Student: The target is UPF0235 protein OFBG_01863 from Oxalobacter: MTKEWLSRTNAGYRIAVQVSPNAKKTEIVSSDGEALRIRLQAPPVDGKANEALVQFIAKKLRTPKRNVSITHGLSAKHKLLEIGLPDIPEEELEKQLLSS
The starting antibody Fv, numbered sequentially along each chain, is: VH: QVQLVQSGAEVKKPGASVKVSCKASGYTFTDYLMHWVRQAPGQGLEWIGYINPGDGNTYYNQKFKNRVTMTRDTSTSTAYMELSRLRSEDTAVYYCARPGKYDDSDIGGFAIWGQGTTLTVSS VL: DIQMTQSPSSLSASVGDRVTITCKASQSLGVLSTYLLNWYQQKPGKAPKLLIYAASSLQSGVPSRFSGSGSGTDFTLTISPVQAEDFATYYCQQDWSIPFTFGAGTKLELK

Structure prediction before any mutation:
Amino acid sequence: MTKEWLSRTNAGYRIAVQVSPNAKKTEIVSSDGEALRIRLQAPPVDGKANEALVQFIAKKLRTPKRNVSITHGLSAKHKLLEIGLPDIPEEELEKQLLSS
Amino acid sequence: QVQLVQSGAEVKKPGASVKVSCKASGYTFTDYLMHWVRQAPGQGLEWIGYINPGDGNTYYNQKFKNRVTMTRDTSTSTAYMELSRLRSEDTAVYYCARPGKYDDSDIGGFAIWGQGTTLTVSS
Amino acid sequence: DIQMTQSPSSLSASVGDRVTITCKASQSLGVLSTYLLNWYQQKPGKAPKLLIYAASSLQSGVPSRFSGSGSGTDFTLTISPVQAEDFATYYCQQDWSIPFTFGAGTKLELK
């Protein structure tokens, strides 16, 4: 894997994300850098934006929200998420995140 | 001024439960995870878990699974940690801790700590 | 779980010395230039105090005689020059992967 935003961890995976709130649609807009760049259809109130982000990632991975945690950056645009799916292959996780 | 103030010392018998409180002030309570860390006498630091005060989601270190419950009350900006079925090995100082405020990087350690709550578990 | 191994477990120094404490993780704590490794100072009866975060970033209010370096699995806290108030126990901690884990500590004692 050559993706800088995705790393294997003990509990599964860590992804680095940069968020932009107040978007018309929640979507990944870039996946070729040090972070997934994600626009969120949510107001910039951090609690709502964070909830929208977790929901979006959990839906992409078809997993309960409890497997997706923001461990760093609750109040920042750059966030680190722990993905508690240790058994999914890295290529499959990437494919699920990036699929339309 | 950012501050975490914890409840007072507790003495418990084996098999009992304890609930420690951590009142936050000087910042937006729901903007930061609240972590709990303990330190047995003469020992190092051990991470217990965290709660996200915004939505109540928790993650517990597997070592404490089924014995720890973390909750919060957003109206009082207070986090709680309850440890049940206490053993003498649970004798420790229990800390609440908050990550630092960091800009675009948001990569930081526990910058704000409560004063600690001493728990003694003895017959 | 990521195991954190500190060395030495204790050391003695005089005021004015340069001291180095190491921390080794059982797996990488990040990628490229971002490593989630923190250093704390703790004095008896007190809560830990954050000194260094993200391997090399100095926490606000911490004197510049403290510095952190390292990457991957190998990290170093350097105190130069040691001052009287620096005699304490030092802990490394990773916040890369849950559960977060600490090193066993390094006690810095006056010679």
């Amino acid at each position: 894997m050559t993706k800088e935003w995705l790393s294997r961890t003990n509990a599964g995976y860590r992804i680095a994300v940069q968020v932009s709130p107040n978007a018309k649609k929640t979507e990944i807009v870039s996946s070729d850098g040090e972070a997934l760049r994600i626009r969120l259809q949510a107001p910039p109130v951090d609690g709502k934006a964070n909830e929208a982000l977790v929901q979006f990632i959990a839906k992409k991975l078809r997993t309960p929200k409890r497997n997706v945690s923001i461990t760093h950056g609750l109040s920042a645009k750059h966030k680190l998420l722990e993905i508690g799916l240790p058994d999914i292959p890295e290529e499959e996780l990437e494919k699920q995140l990036l699929s339309s | 001024q950012v501050q975490l103030v914890q409840s007072g010392a507790e003495v418990k018998k084996p098999g009992a439960s304890v609930k420690v409180s951590c009142k936050a002030s000087g910042y937006t309570f729901t903007d930061y995870l609240m972590h709990w860390v303990r330190q047995a006498p003469g020992q190092g630091l051990e991470w217990i878990g965290y709660i996200n005060p915004g939505d109540g989601n928790t993650y517990y270190n597997q070592k404490f699974k089924n014995r720890v419950t973390m909750t919060r009350d957003t109206s009082t900006s207070t986090a709680y940690m309850e440890l049940s079925r206490l053993r003498s090995e649970d004798t420790a100082v229990y800390y609440c801790a908050r990550p630092g405020k960091y800009d675009d990087s948001d990569i930081g350690g526990f910058a704000i700590w409560g004063q600690g709550t001493t728990l003694t578990v003895s017959s | 779980d990521i195991q954190m191994t500190q060395s030495p477990s204790s050391l003695s120094a005089s005021v004015g010395d340069r001291v180095t404490i190491t921390c080794k993780a059982s797996q990488s704590l990040g990628v490229l230039s971002t490593y989630l490794l923190n250093w704390y100072q703790q004095k008896p009866g007190k809560a830990p105090k954050l000194l260094i975060y993200a391997a090399s970033s100095l926490q606000s209010g911490v004197p510049s005689r403290f510095s952190g370096s390292g990457s991957g699995t190998d990290f170093t806290l350097t105190i130069s020059p040691v001052q009287a108030e620096d005699f304490a126990t030092y802990y490394c901690q990773q916040d890369w992967s849950i559960p977060f884990t600490f090193g066993a500590g390094t006690k810095l004692e006056l010679k």

Tutor: Every structure and effect on binding here is computed, so each is presumably a fair estimate, but none is a measurement.

Student: What does light-chain W96H do?

Tutor: The starting design has no reliable pose, so Trp96 has no assignable contacts. The variant ranks worse and is also unplaced, leaving no structural explanation. A substitution is kept only if it improves on the parent, meaning the best design so far.

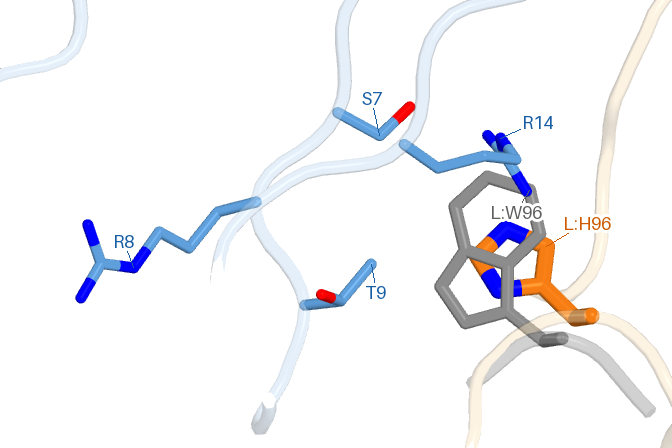
Light-chain W96H, with the old side chain gray, the new one orange, and target Ser7, Arg8, Thr9 and Arg14 blue. Only one of the repeated predictions is pictured each time, with dashes for its possible hydrogen bonds; a bond that most other predictions lack is treated as absent in the text.

Student: And light-chain S97Q?

Tutor: The partners of Ser97 are likewise unknown. Computed binding goes down, and with the pose still uncertain, contacts cannot say why.

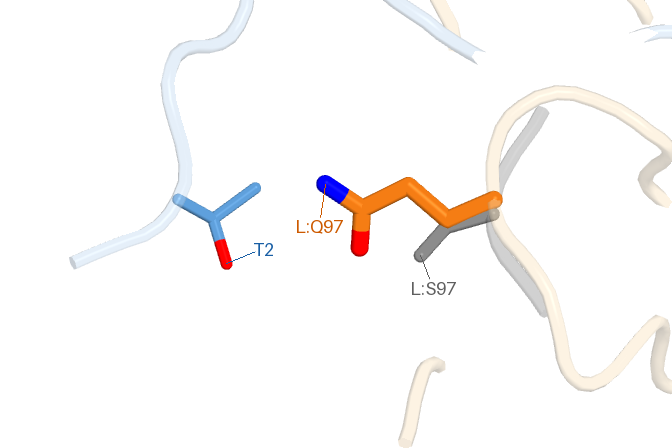
Light-chain S97Q near target Thr2, with the parent laid onto the variant's pose.

Student: What about light-chain F100V?

Tutor: Phe100, also in CDR-L3, cannot be placed against the target either. The predicted effect is negative. Valine removes an aromatic ring, but no dependable pose shows what that ring does.

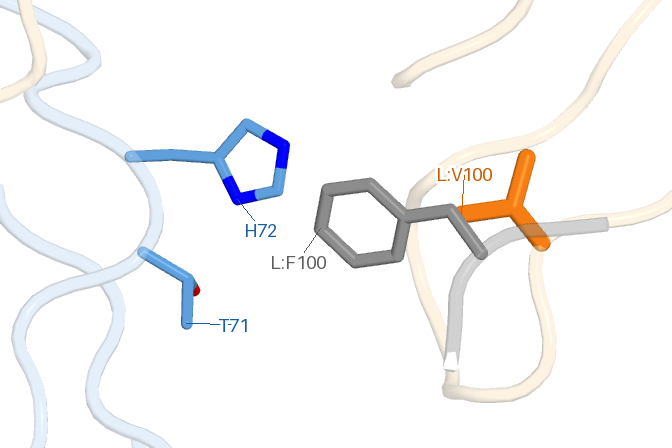
Light-chain F100V with target Thr71 and His72.

Student: How does light-chain S33G fare?

Tutor: Ser33 lies in CDR-L1, with undetermined contacts. This design ranks better and becomes the parent. It has a credible pose, in which Gly33 just grazes target Glu34. So slight a contact suggests that glycine helps through the shape of the loop, perhaps by letting its neighbours settle onto the target.

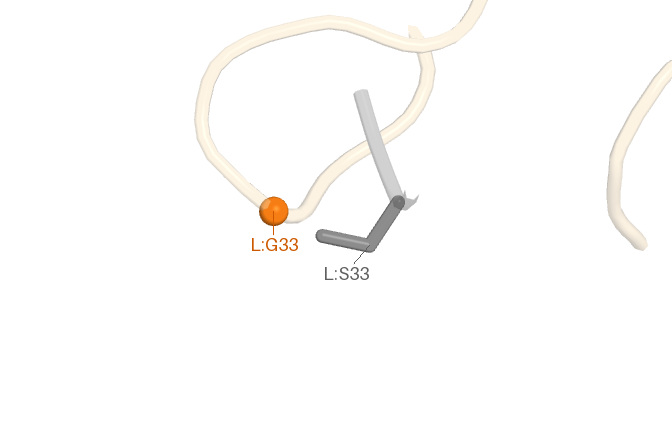
Light-chain S33G, with no target residue close enough to draw.

Student: What happens with heavy-chain N52A?

Tutor: Asn52 in CDR-H2 rests against target Leu74. Computed binding drops sharply, and the pose becomes uncertain. The site may need asparagine's particular size and polar amide, and alanine offers neither.

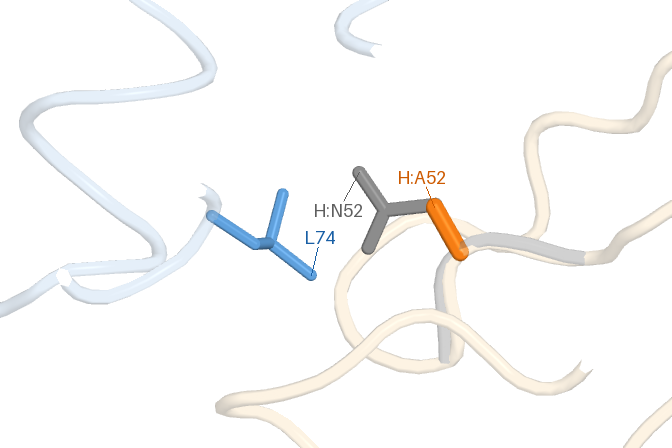
Heavy-chain N52A laid onto the parent's pose, beside target Leu74.

Student: And heavy-chain G54K, in the same loop?

Tutor: Gly54 has no consistent target contact. The design underperforms in silico and loses its defined pose. Lost contacts don't explain this, though the loop may need glycine's flexibility or have trouble accommodating a long, charged side chain.

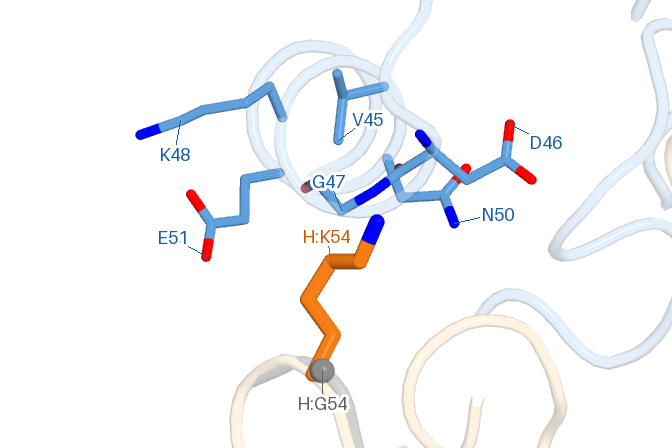
Heavy-chain G54K laid onto the parent's pose, near target Asp46, Lys48 and Glu51.

Student: What does light-chain L32V do?

Tutor: Leu32 in CDR-L1 nestles against target Ala16, Glu34 and His78. The variant ranks far worse, with no reliable placement. Valine is still hydrophobic, but it is shorter and branches nearer the backbone, so it probably cannot span that patch.

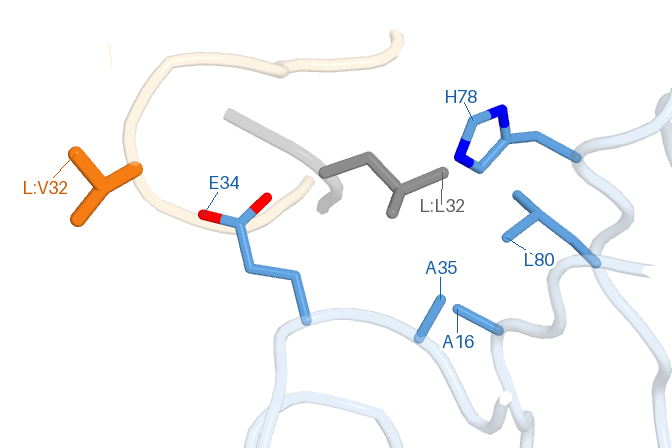
Light-chain L32V laid onto the parent's pose, with target Ala16, Glu34 and His78.

Student: How about light-chain I98T?

Tutor: Ile98 in CDR-L3 lies against target Thr71 and Glu82. The predicted effect is strongly positive, and Thr98 joins Gly33 in the parent. Threonine stays against Glu82 and hydrogen-bonds to it through both side chain and backbone. A hydroxyl likely suits that carboxylate better than a hydrocarbon does. The gain comes despite losing the Thr71 contact and the packing of light-chain Phe100 against target His72.

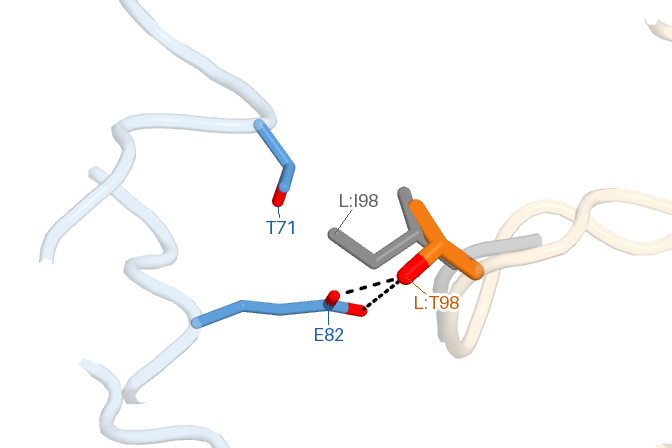
Light-chain I98T with target Thr71 and Glu82.

Student: What comes of light-chain L36R?

Tutor: Leu36 in CDR-L1 only brushes target His72 and Leu80. Computed binding falls steeply, and no trustworthy pose remains. Light contact need not mean spare room: arginine may force bulk and charge into a partly buried spot.

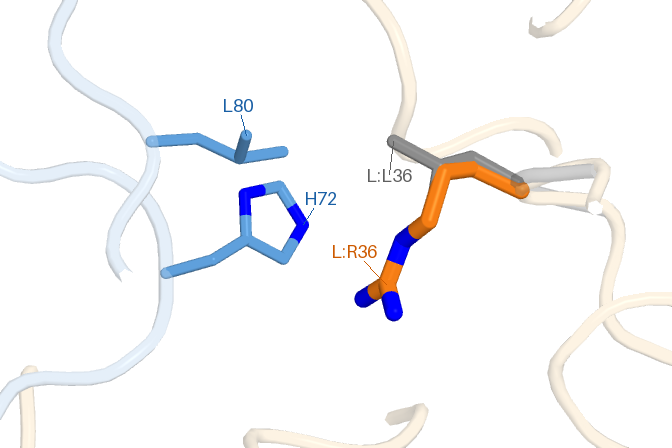
Light-chain L36R laid onto the parent's pose, with target His72 and Leu80.

Student: And heavy-chain N52F?

Tutor: Asn52 still meets target Leu74 in this parent. With phenylalanine, the design ranks far worse and cannot be placed with confidence. A hydrophobic neighbour does not guarantee that a ring fits, and the amide may be helping to shape the loop.

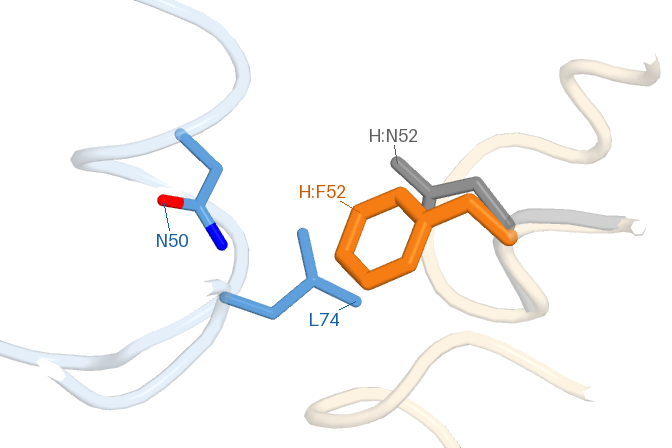
Heavy-chain N52F laid onto the parent's pose, with target Asn50 and Leu74.

Student: What about light-chain D95S?

Tutor: Asp95 in CDR-L3 sits against target His72, hydrogen-bonding to it through side chain and backbone. The predicted effect is negative. Serine keeps only the backbone bond, and although light-chain Phe100 regains its contact with His72, that apparently cannot replace the carboxylate's bond.

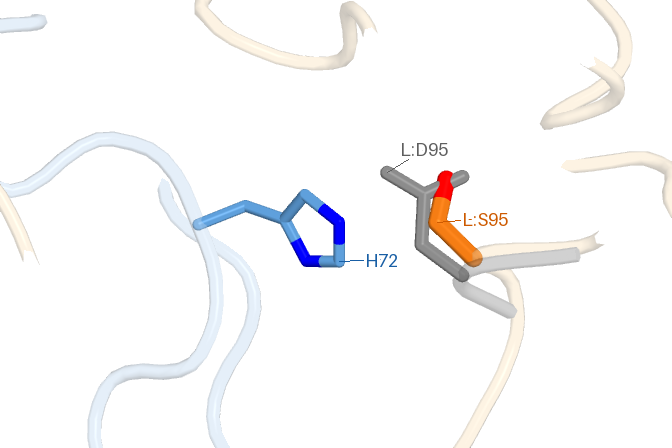
Light-chain D95S with target His72.

Student: How does light-chain V31T compare with the parent?

Tutor: Val31 in CDR-L1 presses against target Arg14 and Leu80. The design underperforms badly in silico, and its pose is unresolved. Threonine has nearly valine's shape, so the likely cost is a hydroxyl placed against leucine and the nonpolar stem of arginine.

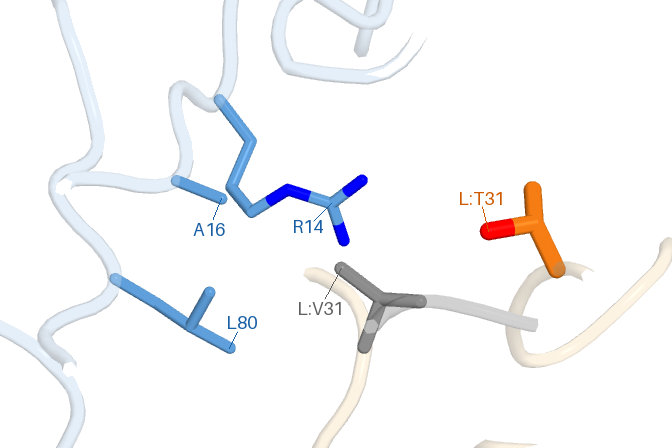
Light-chain V31T laid onto the parent's pose, with target Arg14, Ala16 and Leu80.

Student: What does heavy-chain N52M give?

Tutor: This again replaces the asparagine beside target Leu74. The predicted effect is strongly negative, with no settled pose. Small, aromatic and flexible nonpolar replacements all fare poorly, which suggests that the compact polar amide matters, although no hydrogen bond from it to the target is modelled.

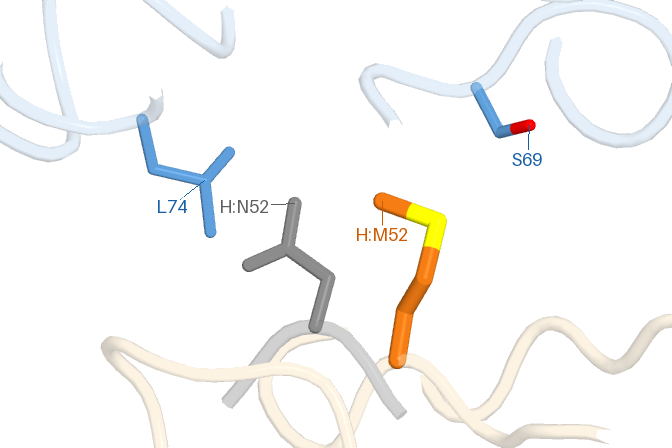
Heavy-chain N52M with target Ser69 and Leu74.

Student: And light-chain W96Y?

Tutor: In the current parent, Trp96 lies across target Ser7, Thr9 and Arg14. Computed binding goes down a long way. Tyrosine keeps the Thr9 contact, hydrogen-bonds to Ser7 and bonds to Arg14 through its backbone. Light-chain Ser97 also gains a hydrogen bond to the backbone of target Asn10, while light-chain Val31 loses its packing against Arg14. Since histidine also ranks worse here, the broad indole surface seems worth more than added polar bonds.

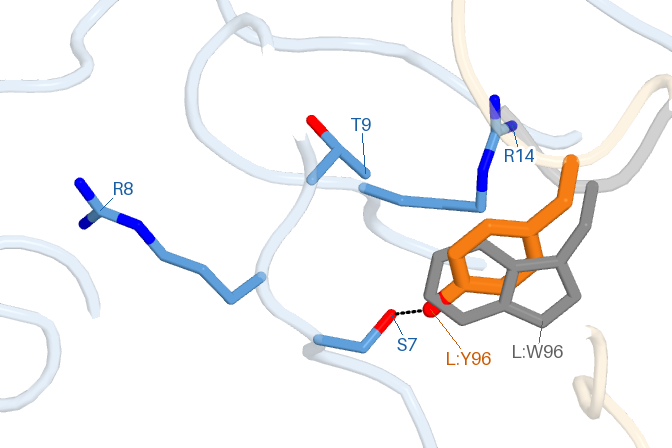
Light-chain W96Y with target Ser7, Arg8, Thr9 and Arg14.

Student: What happens with light-chain D95L?

Tutor: Asp95 holds target His72 through packing and hydrogen bonds. This design ranks far worse. As with serine, only the backbone bond survives, and light-chain Phe100 returns to His72. The contacts don't explain why leucine costs more, but nonpolar bulk may suit this polar site especially poorly.

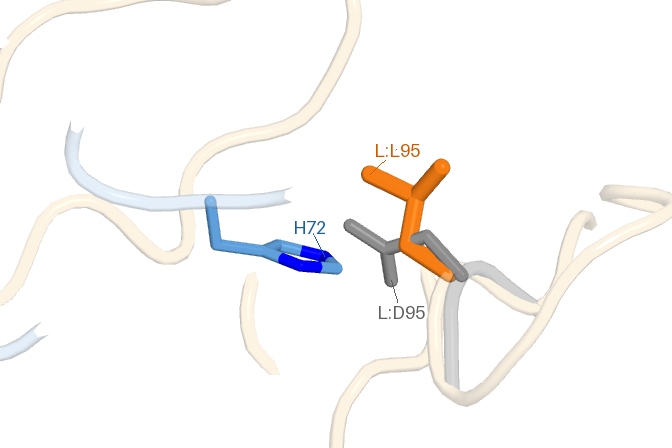
Light-chain D95L with target His72.

Student: How about heavy-chain L33W?

Tutor: Leu33 in CDR-H1 fits against target Thr71 and Leu74. The variant underperforms by a wide margin in silico and has no convincing pose. Tryptophan is probably too large for the space that leucine fills.

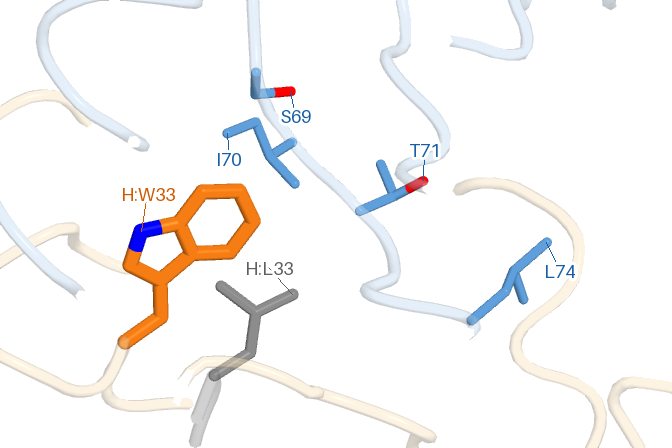
Heavy-chain L33W with target Ser69, Ile70, Thr71 and Leu74.

Student: And heavy-chain N57S?

Tutor: Asn57 in CDR-H2 skims target Val68 and Ser69. Computed binding goes up, so the substitution is kept. Ser57 makes no persistent target contact, so no new interaction explains the gain. A smaller side chain may simply sit more easily at the rim.

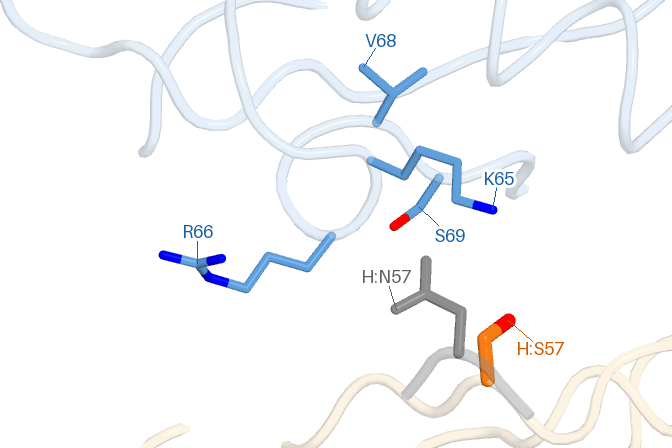
Heavy-chain N57S with target Lys65, Arg66, Val68 and Ser69.

Student: Which design ranks best overall?

Tutor: The one carrying light-chain S33G and I98T with heavy-chain N57S. It ranks far better than the start, and its interface is predicted with confidence: VH: QVQLVQSGAEVKKPGASVKVSCKASGYTFTDYLMHWVRQAPGQGLEWIGYINPGDGSTYYNQKFKNRVTMTRDTSTSTAYMELSRLRSEDTAVYYCARPGKYDDSDIGGFAIWGQGTTLTVSS VL: DIQMTQSPSSLSASVGDRVTITCKASQSLGVLGTYLLNWYQQKPGKAPKLLIYAASSLQSGVPSRFSGSGSGTDFTLTISPVQAEDFATYYCQQDWSTPFTFGAGTKLELK

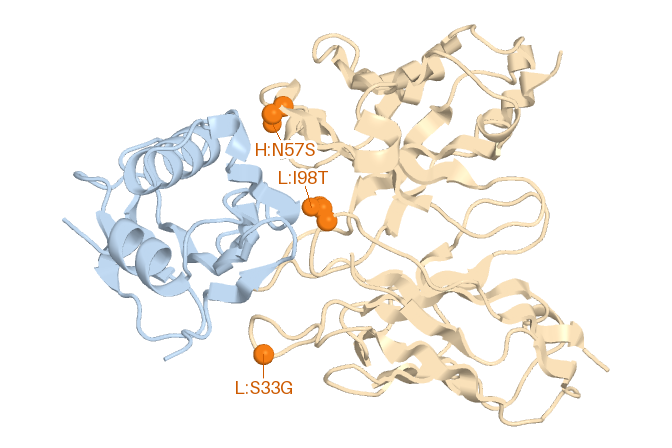
The whole final complex, with the target pale blue, the binder pale orange, and side chains that differ from the start as orange spheres.

Student: So what does this target want from a binder?

Tutor: The predictions favor closely fitted packing across its strands and adjoining loops. That means a broad aromatic at light-chain Trp96, over target Ser7, Thr9 and Arg14, and aliphatic side chains at light-chain Val31, Leu32 and Leu36 and heavy-chain Leu33. They favor short polar partners too: light-chain Asp95 for target His72, light-chain Thr98 for target Glu82, and heavy-chain Asn52 beside target Leu74.

Heavy-chain Asp104 also forms a modelled salt bridge with target Lys77, and heavy-chain Ile107 meets target Leu80, though no substitution tests either. At the edges, small residues are preferred, as with light-chain Gly33 and heavy-chain Gly54 and Ser57.

The predictions argue against shrinking light-chain Trp96, Phe100 or Leu32, making light-chain Val31 polar, or replacing the polar groups of light-chain Asp95 and heavy-chain Asn52. They also disfavor a bulky ring at heavy-chain position 33, and long, positively charged side chains at light-chain position 36 or heavy-chain position 54.